# Fitting an Antibody to a Bacillaceae RNA-Binding Protein

An arginine sits amid the strands of our site on an RNA-binding protein from Bacillaceae, with an aspartate and several hydrophobic side chains nearby. The binder is an antibody Fv. All structures and binding outcomes here are computed rather than measured.

Target: MHQLKTVEPYFAAVVRGDKTFEVRKFDRDYQIGDFLDLVHYNPETNQLGKRVTRRITYMLTDQPYVPEGYVILGMVDDVIAIPF

Starting design: VH: EVKLHQSGAELVNPGASVKISCKAPGYTLTDYTFEWVKQRPGHGLEWIGEIDSDDGALNYNEKFKDKATFTADTSSNTAYMQLSSLTSDDSAVYYCAKDSHIYWGQGTTVTVSS VL: DIELTQSPSSMYASLGERVTITCKASQDIGNHLNWFQQKPGKSPKTLIYHASHLMDGVPSRFSGSGSGQDYSLIISSLEFEDMGIYYCLQNFNPPFTFGGGTKLELK

Co-folded model of the target and the binder:
Amino acid sequence: MHQLKTVEPYFAAVVRGDKTFEVRKFDRDYQIGDFLDLVHYNPETNQLGKRVTRRITYMLTDQPYVPEGYVILGMVDDVIAIPF
Amino acid sequence: EVKLHQSGAELVNPGASVKISCKAPGYTLTDYTFEWVKQRPGHGLEWIGEIDSDDGALNYNEKFKDKATFTADTSSNTAYMQLSSLTSDDSAVYYCAKDSHIYWGQGTTVTVSS
Amino acid sequence: DIELTQSPSSMYASLGERVTITCKASQDIGNHLNWFQQKPGKSPKTLIYHASHLMDGVPSRFSGSGSGQDYSLIISSLEFEDMGIYYCLQNFNPPFTFGGGTKLELK
């Protein structure tokens, strides 16, 4: 499980389901199927808060679309997706 | 399995302070956060708060805001909790945890004598 | 604060019996629920995270289910080593909170 500090307005957008991806430095071993634990973070008070969990379903690193050293993580709000 | 190693048991006088350490082994970059939990017979388990060891981001349970102080040393992968102005109510087993309370330390018993 | 109401507070069960322990949250916690076991004098051992995901090395007789406010831990066939106290924990919204525990004893 990967814990990621997430600031507003992006945290609220993830909670609403509007934001279904994360743009992050590729500084850890992300894998499709891993869980992201997105943690509300207030940088003005340096305070951690509420969590939401997402599961990685897609990873995009292709240049020039994604800067070198970065990854775009596509994610869903379900624990287990059962394809049909 | 990840095992967290905590410092040993403490027997202390009322009004004193104690500092508990928690060392995470290994090379994980997936989570820098350490969590702290208090367990007393008859009072269950209580979350004290958390610290991000990378940048010192904090979250204290309001009940413990004036009791506990968290610090961390990223280079040694170690977190610390200081408990101040100790009373008999602070006698408990204190656990550290990581990865959203998935991995737990062995516990540190603090006994505040009369 | 999010309250977790765990049931039962204690129970006796026989070897091979199916055991169900429930945890009810005071609000929707979005599957942010862990189950852990604690034996006397020992540290907690996480069994289930995110409501239904079994930790590596935990026997497959353990499972977790539920969503929203209602969660269950299930032991399909009780073994002697399963004796201890079971807790639920929500890690959705601080302060994070624990169930009152379920003491599981051999009948």

Numbering runs sequentially along each chain, not by an antibody scheme. Binder residues are marked heavy-chain or light-chain; unmarked residues are the target's. The reference is the best design so far, and changes only when a step improves on it.

## Step 1: Light-chain 96

Relative to the reference, light-chain F96I makes a poorer predicted binder. The original CDR-L3 ring rests against the target's Arg51. The mutant cannot be placed reliably, but aromatic faces suit arginine, and isoleucine offers none.

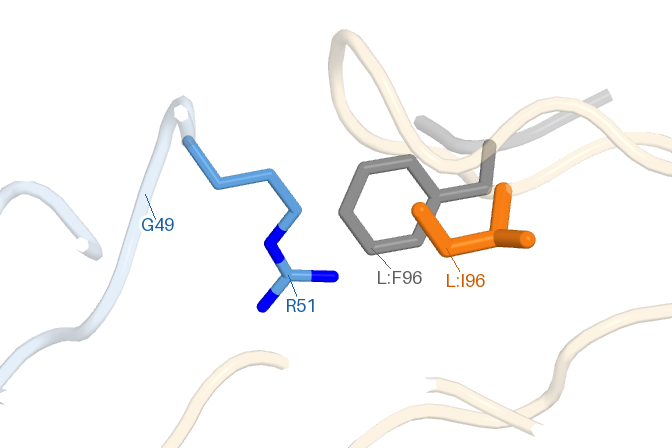
Light-chain F96I near Gly49 and Arg51, with the old side chain gray, the new one orange and target residues blue. The close-ups each come from a single predicted structure, whose polar contacts are dashed; the text follows the consensus of the predictions, so the two can differ.

## Step 2: Heavy-chain 58, light-chain 52 and 93

With heavy-chain L58I and light-chain S52Q and N93Y, predicted binding goes down. Heavy-chain Leu58 pairs its backbone with Asn46 and Leu48, whereas the light-chain positions contribute little contact. The new pose is too uncertain to reveal a cause.

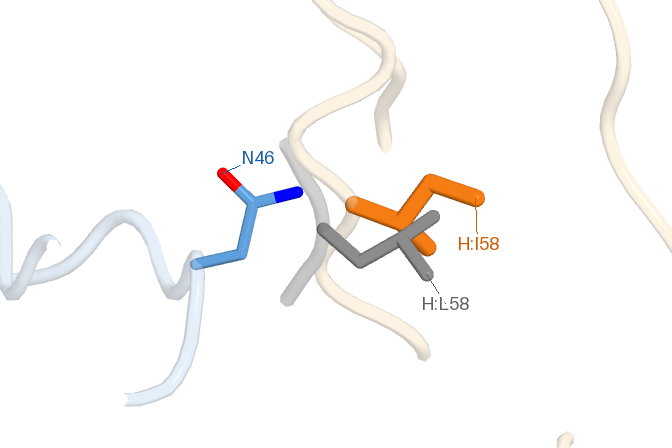
Heavy-chain L58I near Asn46.

## Step 3: Heavy-chain 50, light-chain 94

Checked in silico, heavy-chain E50L with light-chain P94Q looks like a major downgrade. The glutamate forms a salt bridge with Arg51, and the proline lies against Gly49 and Lys50. No dependable pose emerges, though leucine certainly cannot supply that charge.

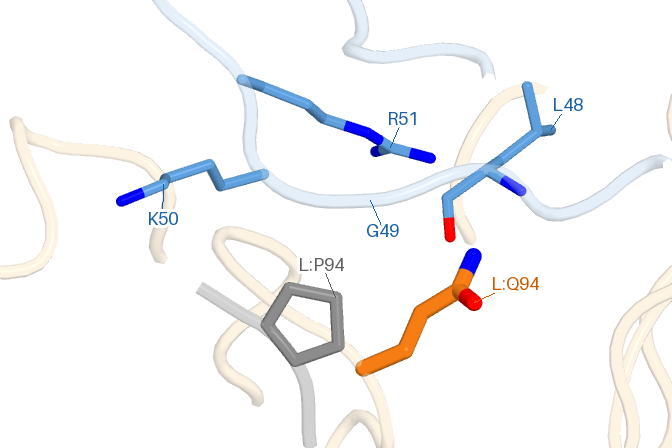
Light-chain P94Q near Leu48, Gly49, Lys50 and Arg51.

## Step 4: Heavy-chain 30

Heavy-chain T30Q gives a binder predicted to match the reference. A backbone hydrogen bond to Arg28 fades to a glancing contact, so this loop interaction seems dispensable.

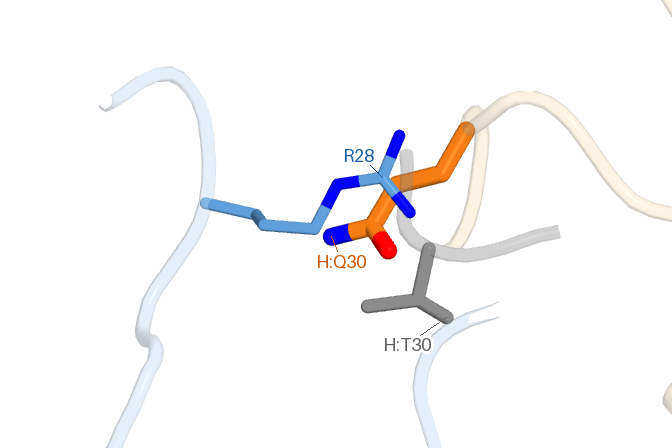
Heavy-chain T30Q near Arg28, with the old binder laid onto the new pose.

## Step 5: Heavy-chain 50 and 55

With heavy-chain E50D and D55E, modelled binding stays put. The acids keep their salt bridges to Arg51 and Lys5 respectively, and heavy-chain Glu35 and Asp31 join in. Charge appears to matter more than exact length.

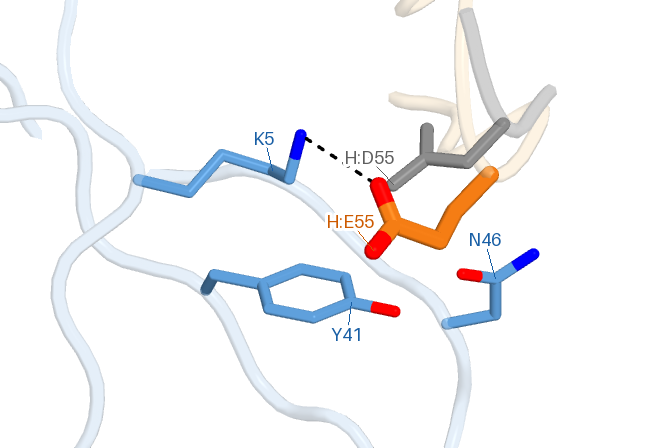
Heavy-chain D55E near Lys5, Tyr41 and Asn46.

## Step 6: Light-chain 32

In silico, light-chain H32R looks like an upgrade. The CDR-L1 histidine touches Val52 and hydrogen-bonds to Thr53. Arginine keeps the Val52 contact and a bond to Thr53, and adds a salt bridge to Asp37, which probably outweighs lying against the like-charged Arg51. This becomes the reference.

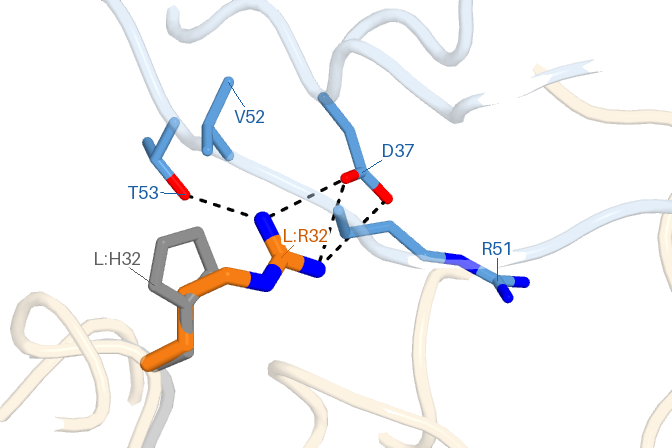
Light-chain H32R with Asp37, Arg51, Val52 and Thr53.

## Step 7: Heavy-chain 57, light-chain 49

Heavy-chain A57G with light-chain Y49K makes a poorer predicted binder than the reference. Glycine gives up most of alanine's contact with Asn46 and Leu48. The framework lysine still meets Phe35 but loses Met1. Either loss of packing could be responsible, and new hydrogen bonds to Asn46 and Gln47 do not compensate.

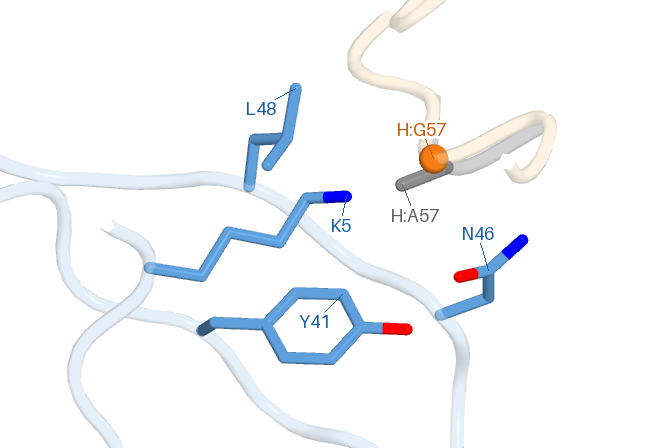
Heavy-chain A57G near Lys5, Tyr41, Asn46 and Leu48.

## Step 8: Heavy-chain 30 and 59, light-chain 53

With heavy-chain T30W and N59T and light-chain H53F, expected binding falls. Tryptophan spreads across His2, Arg28 and Asp29, and phenylalanine keeps the Phe35 contact. Threonine retains the hydrogen bond to the Leu48 backbone but loses asparagine's packing there, one possible cost among these mutations.

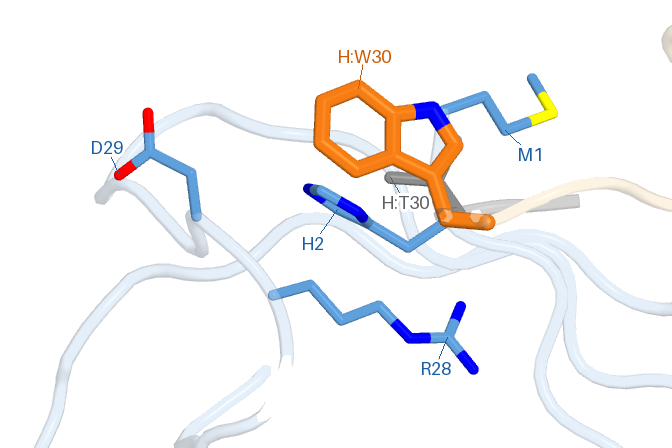
Heavy-chain T30W with Met1, His2, Arg28 and Asp29.

## Step 9: Heavy-chain 35 and 58, light-chain 32

Heavy-chain E35F and L58M with light-chain R32F look like a steep downgrade in silico. The light-chain phenylalanine fills arginine's place but can neither pair with Asp37 nor hydrogen-bond to Thr53. The heavy chain loses an acid near Arg51 and the backbone bond from position 58 to Leu48. These polar losses plausibly add up.

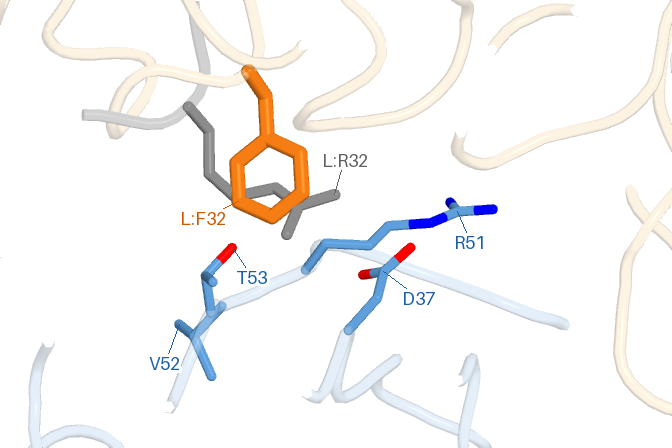
Light-chain R32F with Asp37, Arg51, Val52 and Thr53.

## Step 10: Light-chain 32

Against the reference, light-chain R32K is predicted to bind more weakly. Lysine keeps the Asp37 salt bridge, the Thr53 hydrogen bond and the packing, so the contacts do not explain the drop. Perhaps arginine's flat, broad guanidinium group fits better.

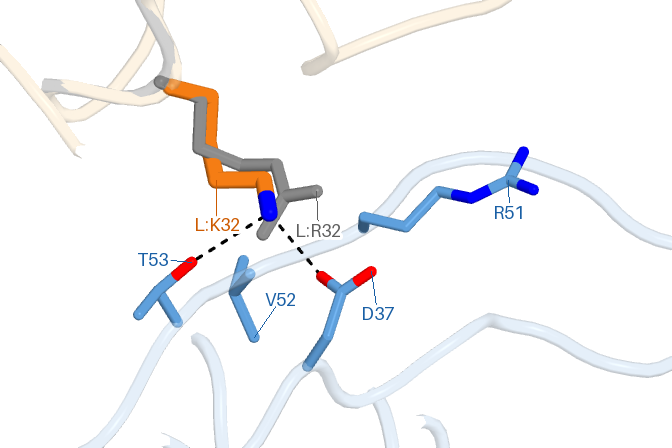
Light-chain R32K with Asp37, Arg51, Val52 and Thr53.

## Step 11: Heavy-chain 52 and 58, light-chain 96

With heavy-chain D52S and L58I and light-chain F96I, predicted binding drops sharply. Serine reduces a Lys5 salt bridge to a hydrogen bond, although heavy-chain Asp54 steps in. Heavy-chain Ile58 loses the Leu48 backbone bond, and light-chain Ile96 only grazes Arg51. That last mutation already hurts alone in step 1.

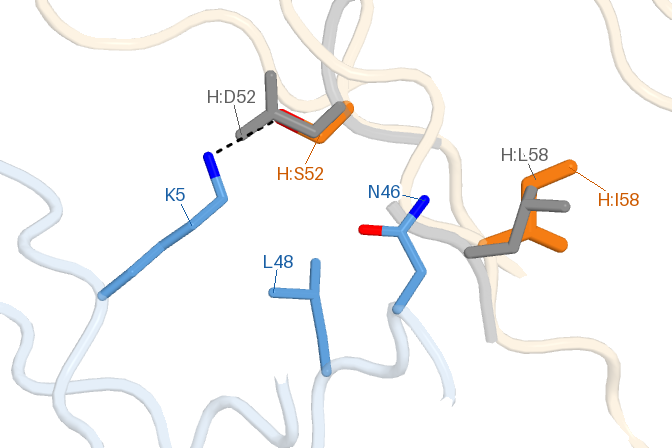
Heavy-chain L58I and D52S near Lys5, Asn46 and Leu48.

## Step 12: Heavy-chain 33, light-chain 92

Heavy-chain T33I with light-chain F92Y looks like a computed upgrade. In CDR-H1, isoleucine trades a hydrogen bond to Gln3 for hydrophobic contact with Leu48, while heavy-chain Ser100 takes over bonding to Gln3. Tyrosine keeps the backbone pairing with Arg51 and adds a hydrogen bond to Lys50. Both mutations enter the reference.

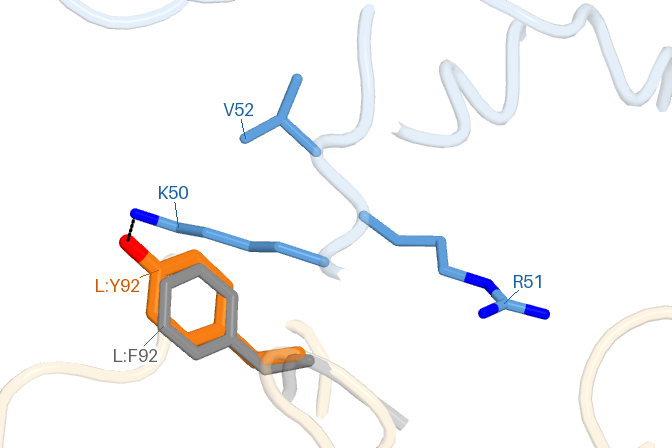
Light-chain F92Y with Lys50, Arg51 and Val52.

## Step 13: Heavy-chain 33, 56 and 57

Heavy-chain I33Y, G56M and A57V make a binder predicted to equal the reference. Tyrosine leaves Leu48 for Gln3 and Val39, valine extends alanine's contacts to Lys5, and methionine finds no steady partner. Heavy-chain Glu35 loses a salt bridge to Arg51, so gains and losses may cancel.

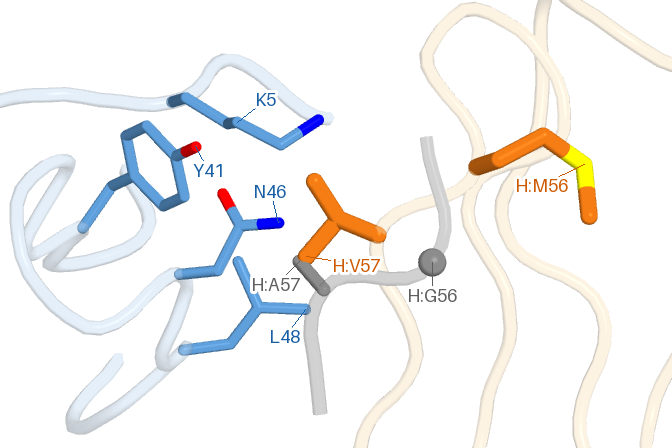
Heavy-chain A57V and G56M near Lys5, Tyr41, Asn46 and Leu48.

## Step 14: Heavy-chain 100, light-chain 49 and 96

With heavy-chain S100D and light-chain Y49Q and F96L, modelled binding goes far down. The CDR-H3 serine's hydrogen bonds to Gln3 and Asp37 give way to an acid beside Asp37, which likely repels it. The light chain also loses aromatic contacts with Phe35 and Arg51, so the blame cannot be apportioned.

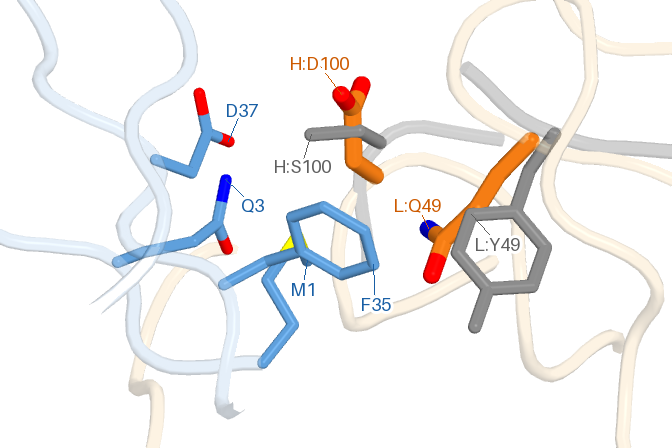
Heavy-chain S100D and light-chain Y49Q near Met1, Gln3, Phe35 and Asp37.

## Step 15: Light-chain 92

In silico, light-chain Y92F looks like a wash. The hydrogen bond to Lys50 disappears, while ring contact and backbone pairing remain. This reversal suggests that heavy-chain Ile33 supplies most of the gain in step 12. The reference keeps tyrosine.

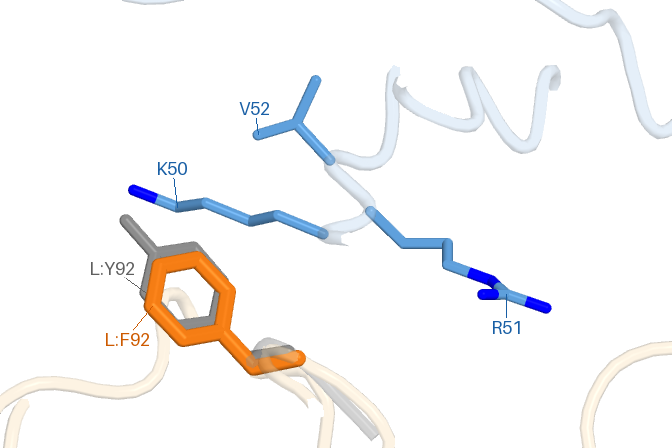
Light-chain Y92F with Lys50, Arg51 and Val52.

## Step 16: Heavy-chain 99, light-chain 30 and 53

Relative to the reference, heavy-chain D99S with light-chain G30I and H53E makes a better predicted binder. Isoleucine reaches Val52, where glycine has no steady contact. Glutamate turns a hydrogen bond with Arg55 into a salt bridge and still touches Phe35. Serine, like the aspartate before it, just brushes Met1 and Gln3, while heavy-chain Ile102 gains contact with Met1. We cannot divide the credit, and all three carry forward.

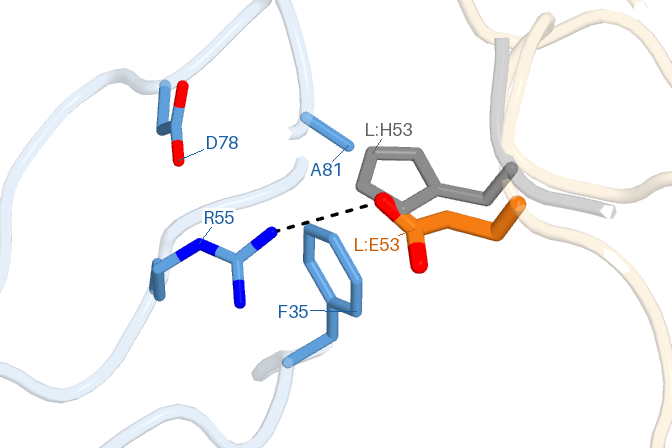
Light-chain H53E with Phe35, Arg55, Asp78 and Ala81.

## Step 17: Heavy-chain 31

With heavy-chain D31T, predicted binding holds steady. Threonine sits more closely against Gln3 than aspartate does, to no evident benefit, and the reference stands.

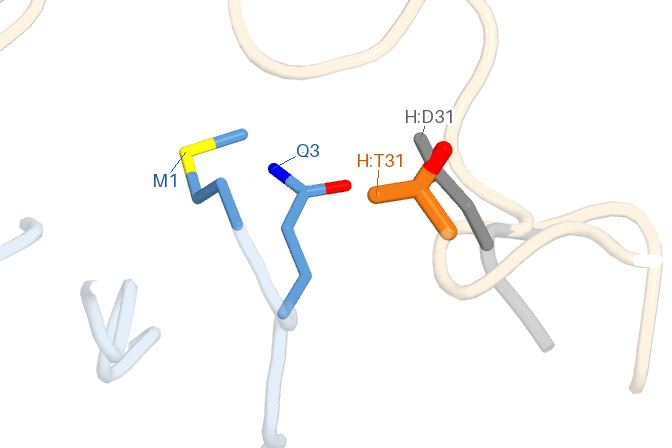
Heavy-chain D31T near Met1 and Gln3.

## What the target wants

The best design comes from step 16, with heavy-chain T33I and D99S and light-chain G30I, H32R, H53E and F92Y. Its interface is confidently modelled, and it is predicted to bind far better than the start.

Final design: VH: EVKLHQSGAELVNPGASVKISCKAPGYTLTDYIFEWVKQRPGHGLEWIGEIDSDDGALNYNEKFKDKATFTADTSSNTAYMQLSSLTSDDSAVYYCAKSSHIYWGQGTTVTVSS VL: DIELTQSPSSMYASLGERVTITCKASQDIINRLNWFQQKPGKSPKTLIYHASELMDGVPSRFSGSGSGQDYSLIISSLEFEDMGIYYCLQNYNPPFTFGGGTKLELK

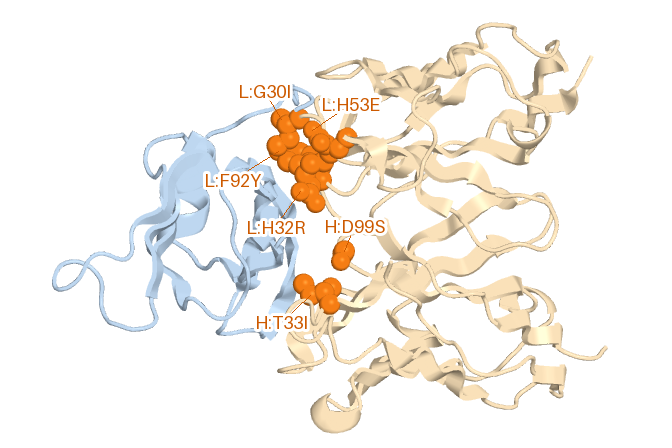
The final complex, with the target pale blue, the binder pale orange and side chains that differ from the start as orange spheres.

The predictions favor matched charges. Light-chain 32 wants arginine facing Asp37, and lysine is an inferior substitute. The best design sets acids at heavy-chain 35 and 50 against Arg51, at heavy-chain 52 and 55 against Lys5, and at light-chain 53 against Arg55.

Around these, the predictions favor phenylalanine at light-chain 96 against Arg51, either phenylalanine or tyrosine at light-chain 92, and a hydrophobic side chain at heavy-chain 33. With less direct evidence, they support isoleucine at light-chain 30 on Val52, tyrosine at light-chain 49 on Phe35, serine at heavy-chain 100, and leucine at heavy-chain 58, whose backbone pairs with Asn46 and Leu48.

Avoid an aliphatic residue at light-chain 96. Judging from combined mutations, also avoid removing the acids around Arg51 and Lys5, placing an acid beside Asp37, or shrinking heavy-chain 57 to glycine. Extra contact at heavy-chain 30 and 31 shows no predicted reward.